# Side-chain swaps in a minibinder against a hookworm transthyretin-like protein

The starting design was a 67-residue minibinder that laid two helices against the strands and loops of a transthyretin-like family protein from Ancylostoma ceylanicum. All structures here were predicted, and every verdict on binding came from evaluating those models rather than from experiment.

Target sequence: MEVLVLACFVSGVSPFLGSVQSVAVTGKLNCNGKPAENVKVKLYEREVLLDTLLDKGFSNETGEFYLEGSKQELSVIDPKVNIYHRCNYDGICLKKLSIKIPKNYVTEGETPTKVFEIGDVNLAGEFSGESTDCFN

Starting binder: QNDDNATAAEKQRALIRLLRYMKRRNRGSDEGSRIRTNAYREYKRMSPAEKQRLYRRVRRFFRSLRQ

Co-folded model of the target and the binder:
């Protein structure tokens, strides 16, 4: 037991915590063709009880964002990006659009080898599963 | 590793490593996130020669941190 634990620490892998996994995502956001600047974006890893925040930011003046993060986990992480916006929406809260990141974009290690591109997304579109979020 | 023979994927990974380093030093601030976004998008526009020069600079930078 103790020798196995020590050997794992020497190799850089903890037998009790899993391995480091990483993911990166980028995209361009617009509202009916106009760049959607200052849109809040968050990169999460989905878990049974609570999602874990891996990164966050705001879209730039051309509506672009780039997020990356990592987590040590026993199983393959289940990443998604949440986009919180007001395109065609005048309510008190924000609309939340969630986009899952394919698991083949998850890298074993701290540094992603690929970046998932969601493309140019018109936030005025109708998105299945889009919801209202008051606590972003 | 021979810097002149790096693949496109290896060069991009070096950029991503630099962006991760910047994020840790800036504690993931909103301004820092926009800077990293802009850097990634500018990287995508670079010519192969520009990417090669950046790759060498990034490799040199991380080498200097180990000393």
């Amino acid at each position: 037991m103790e020798v196995l634990v020590l050997a794992c620490f020497v190799s850089g892998v903890s037998p009790f915590l899993g391995s480091v996994q990483s993911v990166a995502v980028t995209g361009k956001l617009n509202c009916n063709g106009k760049p959607a600047e200052n849109v809040k974006v968050k990169l999460y890893e989905r878990e049974v009880l609570l999602d874990t925040l891996l990164d966050k930011g705001f879209s730039n003046e051309t509506g672009e964002f780039y997020l990356e993060g990592s987590k040590q986990e026993l199983s393959v992480i289940d990443p998604k990006v949440n986009i919180y916006h007001r395109c065609n929406y005048d309510g008190i809260c924000l609309k939340k659009l969630s986009i899952k990141i394919p698991k083949n974009y998850v890298t074993e290690g701290e540094t992603p080898t690929k970046v998932f591109e969601i493309g140019d997304v018109n936030l005025a579109g109708e998105f299945s599963g889009e919801s209202t979020d008051c606590f972003n | 590793q021979n810097d002149d023979n790096a693949t496109a994927a290896e060069k991009q990974r070096a950029l991503i490593r630099l962006l991760r380093y910047m994020k840790r030093r800036n504690r993931g601030s909103d301004e820092g996130s926009r800077i990293r976004t802009n850097a990634y998008r500018e990287y995508k526009r670079m010519s192969p020669a520009e990417k090669q020069r950046l790759y060498r600079r990034v490799r040199r930078f991380f080498r200097s941190l180990r000393q």

Helix 1 ran along the target's E110–V115 loop and reached its acidic D55 and E68. Helix 2 crossed target F58 and E64–Y66 and extended to E117. The target's Y66 lay between the helices, touched by binder residues L19, T37 and Y40.

Each mutant carried swaps in the binder and was compared with the parent sequence, meaning the best design up to that point.

## The loop and the central tyrosine

The first mutant combined A to P at position 8, R to A at 13 and R to A at 41. Computed binding went up. Position 8 made no lasting contact either way. R13 had touched target T111 and T113, hydrogen-bonding to the T111 backbone, and R41 had formed a salt bridge with target E64, whereas both alanines only grazed the surface. Binder S33 gained a backbone hydrogen bond to target K56, and T37 reached target N60, perhaps because the helices settled differently. No single swap could be credited, and all three entered the parent sequence.

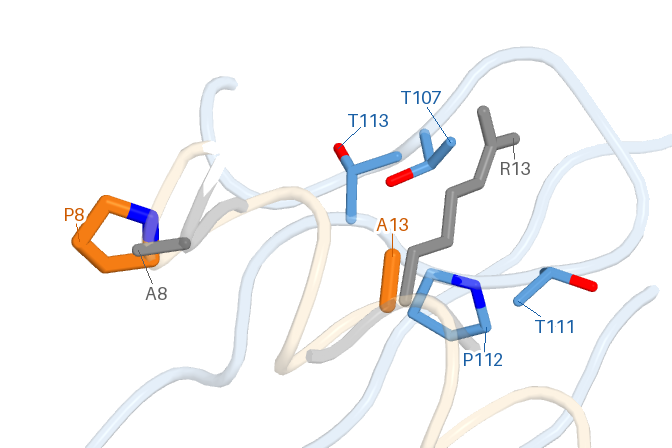
R to A at 13 and A to P at 8 near target T111–T113, with old side chains gray, new ones orange and target residues blue. Only one of the repeated predictions is pictured each time, with dashes for its possible hydrogen bonds; the description keeps to bonds found in a majority of the models.

I to L at position 16, R to Q at 17 and Y to V at 40 were strongly disfavored by the calculation. L16 touched more of the target than I16 had, and position 17 remained marginal. Y40, however, had spanned target T26, Y66 and V115, and the short valine reached only Y66, a plausible source of the loss.

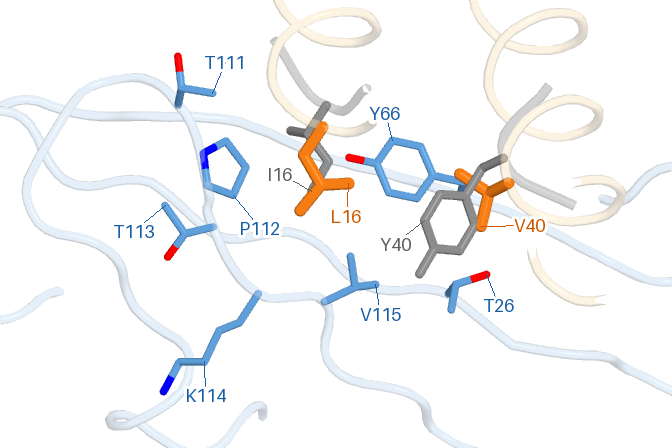
I to L at 16 and Y to V at 40, with target T26, Y66 and T111–V115.

## The acidic patch and the rim

With A to L at positions 9 and 13 and K to A at 23, computed binding fell steeply. The leucines added only some contact with target T113. K23 had formed salt bridges with target D55 and E68 and a hydrogen bond to the E68 backbone, none of which alanine could supply. A new bridge from binder R36 to D55 apparently did not compensate.

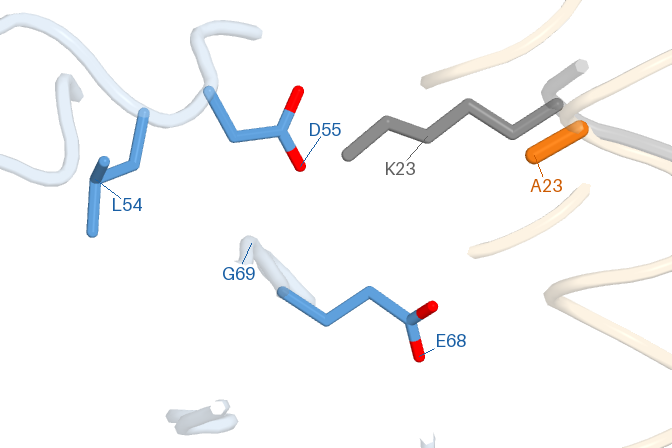
K to A at 23, with target L54, D55, E68 and G69.

R to G at position 34, alone, left computed binding essentially unchanged. The arginine's hydrogen bond to the target's N38 disappeared, suggesting that this rim contact contributed little. The parent sequence was kept.

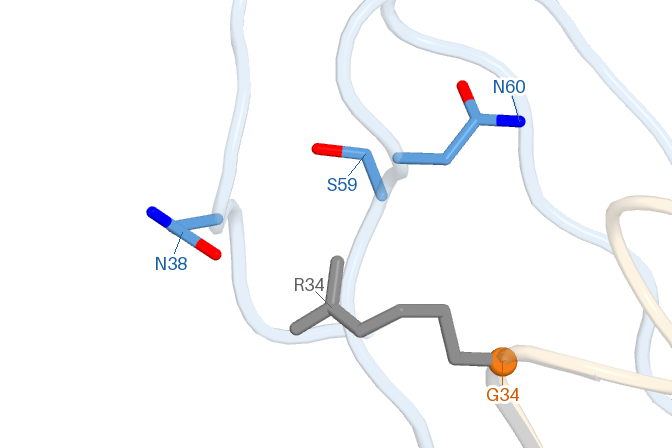
R to G at 34, with target N38, S59 and N60.

R to P at position 17, K to E at 23 and R to L at 36 were expected to reduce affinity greatly. No reliable bound arrangement emerged, so explanations rested on chemistry. Glutamate would put a negative charge beside target D55 and E68, and proline could disrupt the middle of helix 1. R36 had only brushed target Y66.

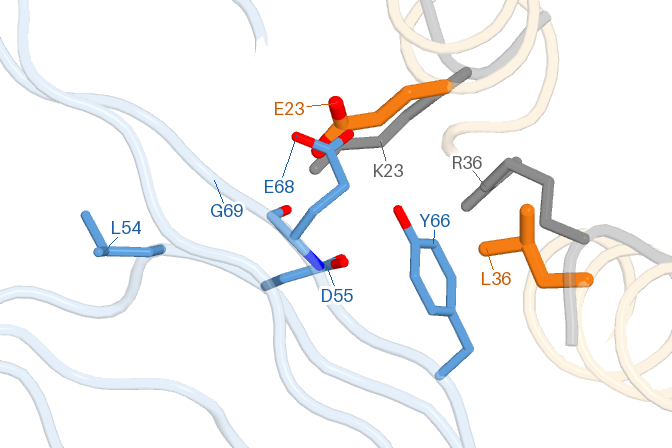
K to E at 23 and R to L at 36, overlaid on the earlier pose near target D55, Y66 and E68.

## Where the helices flank target V115

The calculation heavily disfavored R to T at position 17, Y to N at 40 and K to R at 44. The binder's placement became uncertain. Arginine preserved the charge that had paired with target E117, and R17 had hardly touched the target, so suspicion fell on replacing the broad Y40 ring with a small polar group.

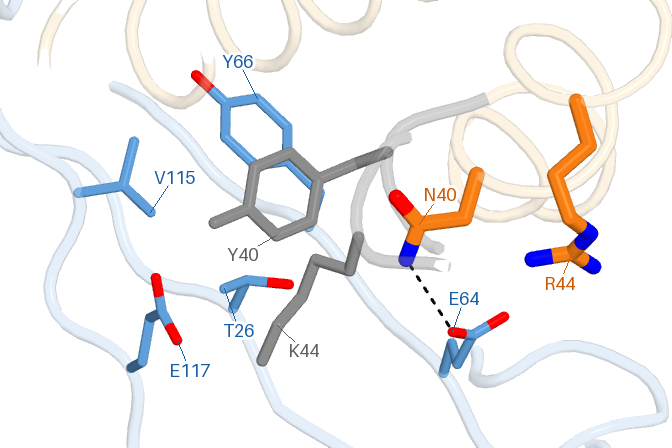
Y to N at 40 and K to R at 44, with target T26, Y66, V115 and E117.

I to R at position 16, R to Q at 34 and K to R at 44 sent computed binding far down. This model also lacked a dependable pose. I16 had rested against target T111 and P112, where a long, charged arginine may have been hard to bury.

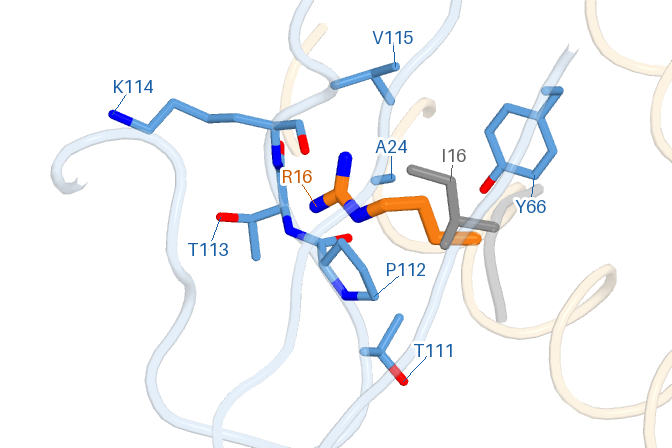
I to R at 16, overlaid on the earlier pose near target Y66 and T111–V115.

I to L at position 16, by itself, was expected to enhance affinity. Isoleucine had contacted target T111 and P112, while leucine reached Y66, P112, T113 and V115. Branching one carbon farther from the backbone seemed to let it connect the loop with the central tyrosine. Binder R20 also gained a salt bridge to target E110. L16 joined the parent sequence, and its success pointed further toward V40 as the liability in the earlier mutant containing both.

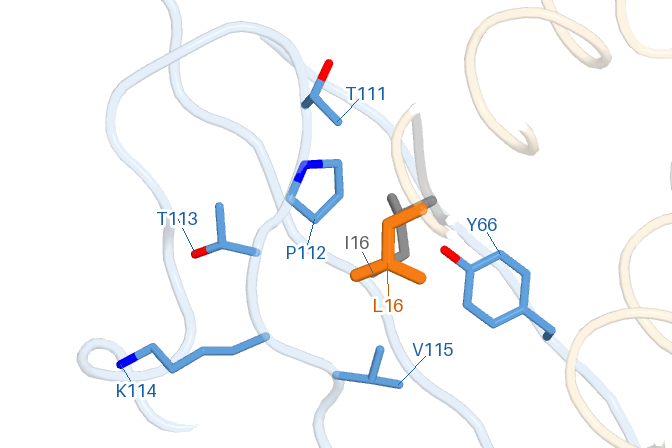
I to L at 16, with target Y66 and T111–V115.

## The strand surface and its edges

R to S at position 20, S to F at 33 and K to R at 44 were together favored by the calculation. S33 had skimmed the target, but phenylalanine lay across K56, G57, F58, F65, Y66 and L67. Having no side chain, G57 probably left room for a flat ring. S20 traded the arginine's contacts with target E110 for a hydrogen bond to E68, and R44 retained the bridge to target E117. The ring was the most visible gain, though it was not isolated here. All three swaps were carried forward.

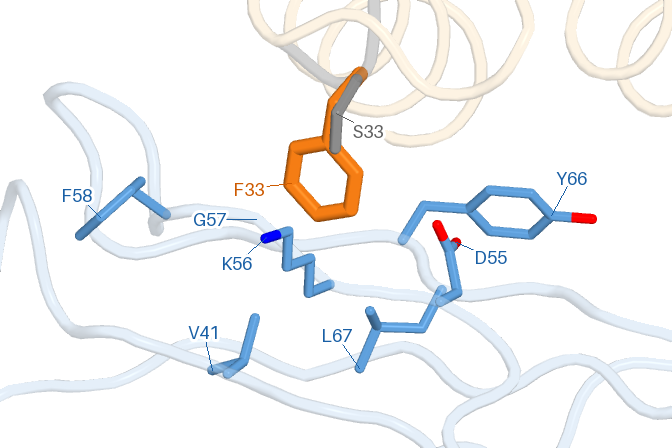
S to F at 33, with target D55–F58, Y66 and L67.

Computed binding dropped sharply with L to F at position 19, K to Y at 23 and R to L at 24. F19 still met target Y66, and R24 had been peripheral. Tyrosine lost all of the lysine's contacts with target L54, D55 and E68, suggesting that bulk could not replace positive charge there.

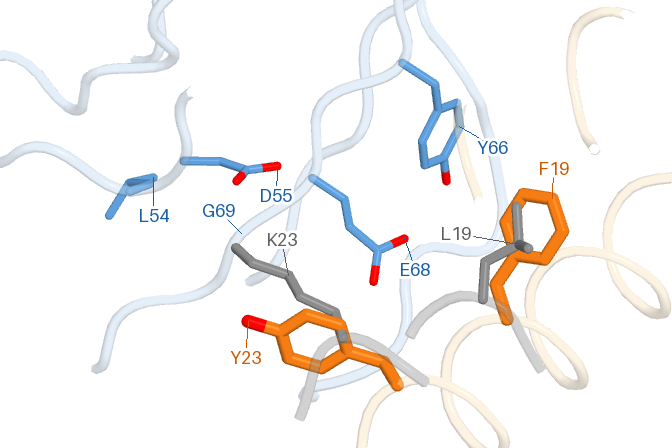
K to Y at 23 and L to F at 19, with target L54, D55, Y66 and E68.

R to K at position 17, L to Y at 19 and R to Q at 44 were expected to reduce affinity. The first two kept their respective contacts with target T111 and Y66. Glutamine turned the salt bridge with target E117 into a neutral hydrogen bond, and binder Y40 lost its own bond to E117. Weaker pairing with that carboxylate may have been responsible.

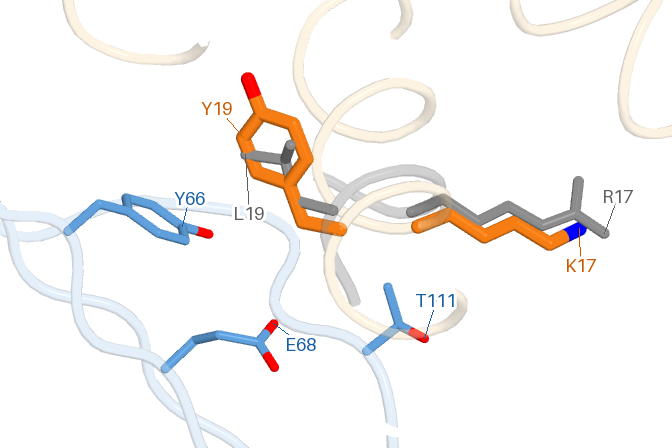
L to Y at 19 and R to K at 17, with target Y66, E68 and T111.

The mutant with R to K at position 34, Y to T at 40 and R to E at 44 was strongly disfavored by the calculation. It could not be placed with confidence. Lysine kept the charge that now paired with target E61, but threonine removed the Y40 ring and glutamate would likely repel target E117.

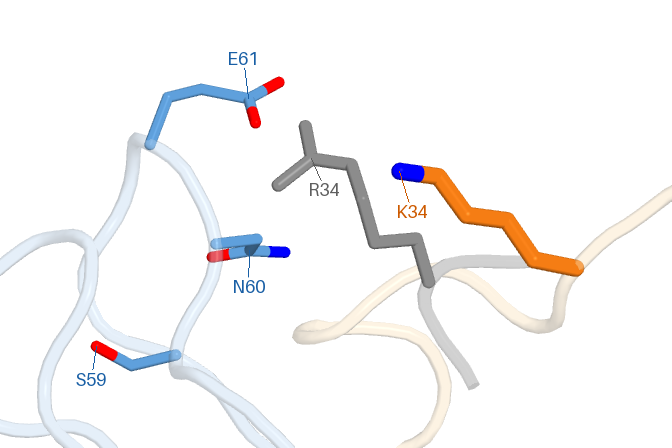
R to K at 34, overlaid on the earlier pose near target S59–E61.

Q to H at position 12, A to E at 13 and F to A at 33 made no appreciable difference to computed binding. Alanine gave up most of the ring's contacts, while H12 settled against target V115, E13 stayed on target T113 and binder R24 bridged to target E110. Compensation was possible, but the contacts did not clearly explain this tolerance. The parent sequence stayed.

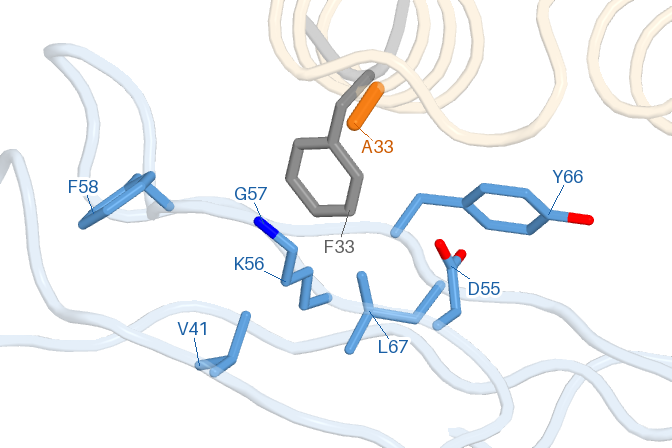
F to A at 33, with target D55–F58, Y66 and L67.

Reversing an earlier swap, S to R at position 20, was neither favored nor disfavored. Arginine formed a salt bridge with target E68 and hydrogen bonds to S70 and the E110 backbone, in place of serine's contacts with E68 and T111. Serine was retained, though it had probably not driven the earlier gain.

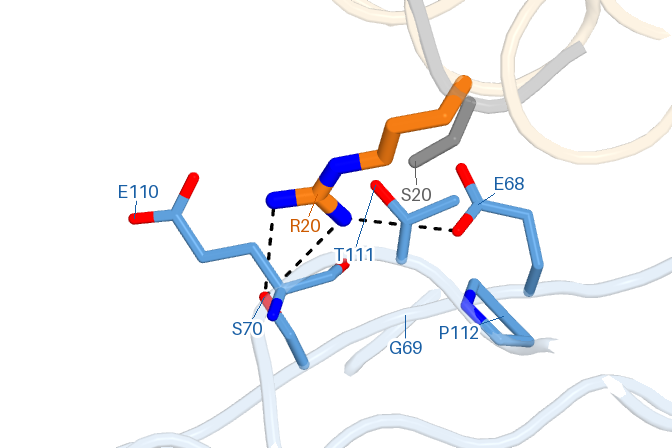
S to R at 20, with target E68–S70 and E110–P112.

## Side chains around target Y66 and E68

L to K at positions 16 and 19, with T to S at 37, lowered computed binding greatly. No trustworthy pose remained. Both leucines had covered target Y66, so the lysines would bring charges into a largely nonpolar contact. Serine also lacked the methyl group of T37, which had nestled against target N60, E64 and F65.

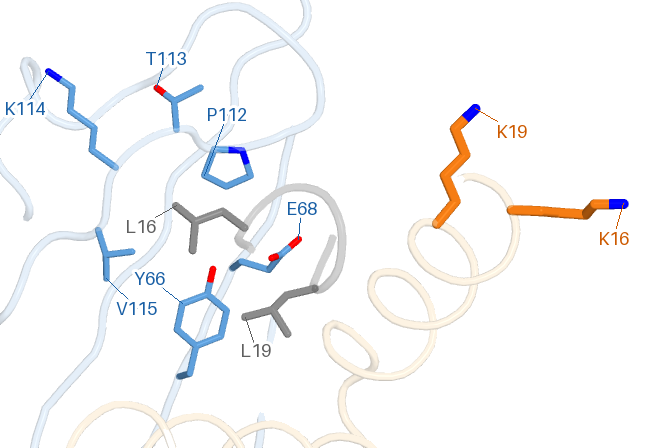
L to K at 16 and 19, overlaid on the earlier pose near target Y66 and P112–V115.

F to L at position 33, alone, was expected to reduce affinity substantially. Leucine held only target G57 from the ring's broad footprint, and binder K23 lost its bond to the target L54 backbone and its packing against D55. Since alanine had been tolerated alongside other swaps, lost surface was an incomplete explanation. The branched leucine may have fitted this flat site awkwardly.

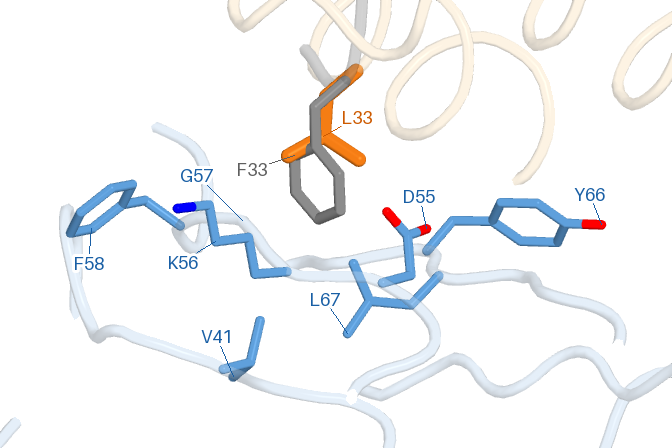
F to L at 33, with target D55–F58, Y66 and L67.

The calculation strongly disfavored L to K at position 16, L to M at 19 and R to E at 34. The binder again had no well-defined placement. As in the other mutants with a charge at 16, burying it was a likely cost, and E34 could additionally have repelled target E61.

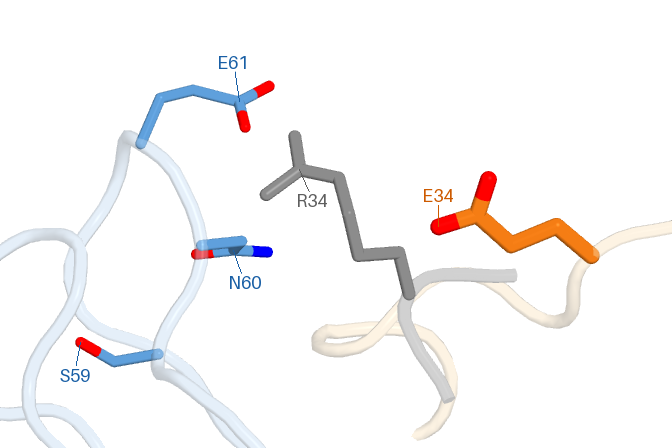
R to E at 34, overlaid on the earlier pose near target S59–E61.

After K to R at position 23, computed binding held level. Arginine reproduced the salt bridge to target D55 and the hydrogen bonds to the L54 and E68 backbones, suggesting that either long, positive side chain served. Lysine remained.

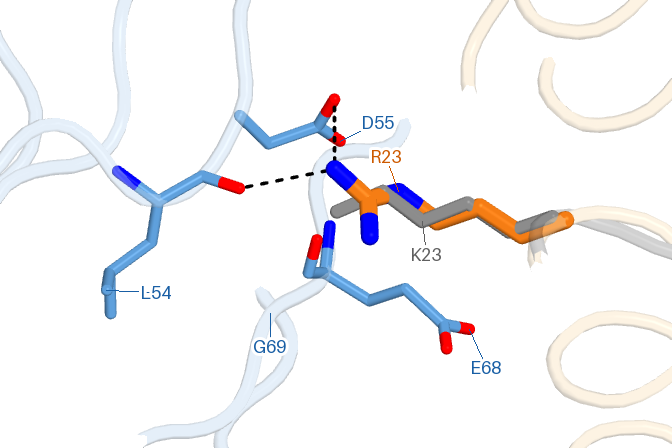
K to R at 23, with target L54, D55, E68 and G69.

With L to I at position 16, F to Q at 33 and R to K at 34, computed binding went down. Isoleucine lost target Y66 and T113, consistent with the earlier preference for leucine. Glutamine exchanged much of the ring's packing for hydrogen bonds to the target F58 and Y66 backbones, and K34 lost the bridge to target E61. Their separate contributions were unresolved.

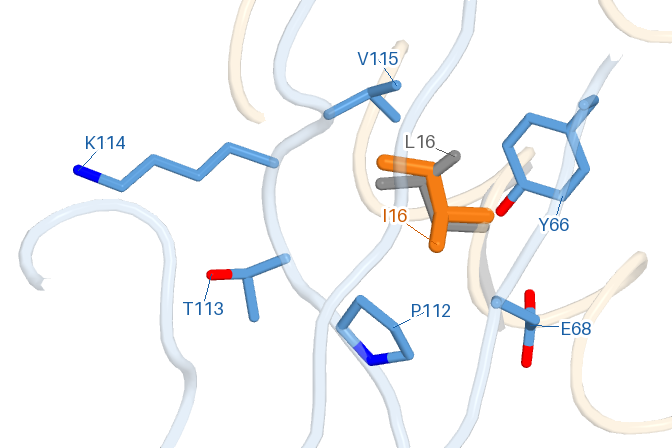
L to I at 16, with target Y66, E68 and P112–V115.

## What the predictions favored

The best design carried P8, A13, L16, S20, F33, A41 and R44. Its interface was confidently modelled, and its computed binding was far above that of the start.

Final binder: QNDDNATPAEKQAALLRLLSYMKRRNRGSDEGFRIRTNAYAEYRRMSPAEKQRLYRRVRRFFRSLRQ

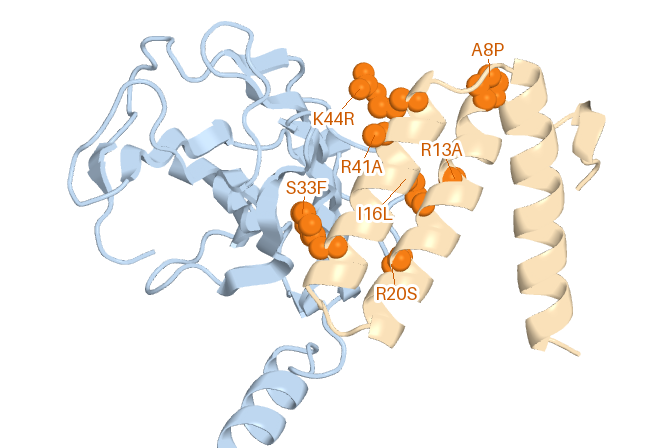
The final complex, with the target pale blue, the binder pale orange and side chains that differ from the start as orange spheres.

The predictions favored nonpolar cover around target Y66 and V115, flanked by positive charges. In the binder, leucine suited position 16 better than isoleucine, while L19, T37 and Y40 surrounded the target's tyrosine. Phenylalanine suited position 33 over target G57, although alanine passed in one combination. Position 23 called for lysine or arginine facing target D55 and E68, and a positive residue at 44 appeared to suit target E117. Position 20 accepted serine or arginine, and the rim arginine at 34 was dispensable when tested alone.

The clearest swap to avoid was leucine at 33. Evidence from combined swaps also argued against a charge at 16, a smaller side chain at 40, loss of the positive charge at 23, and acidic residues facing the target's carboxylates.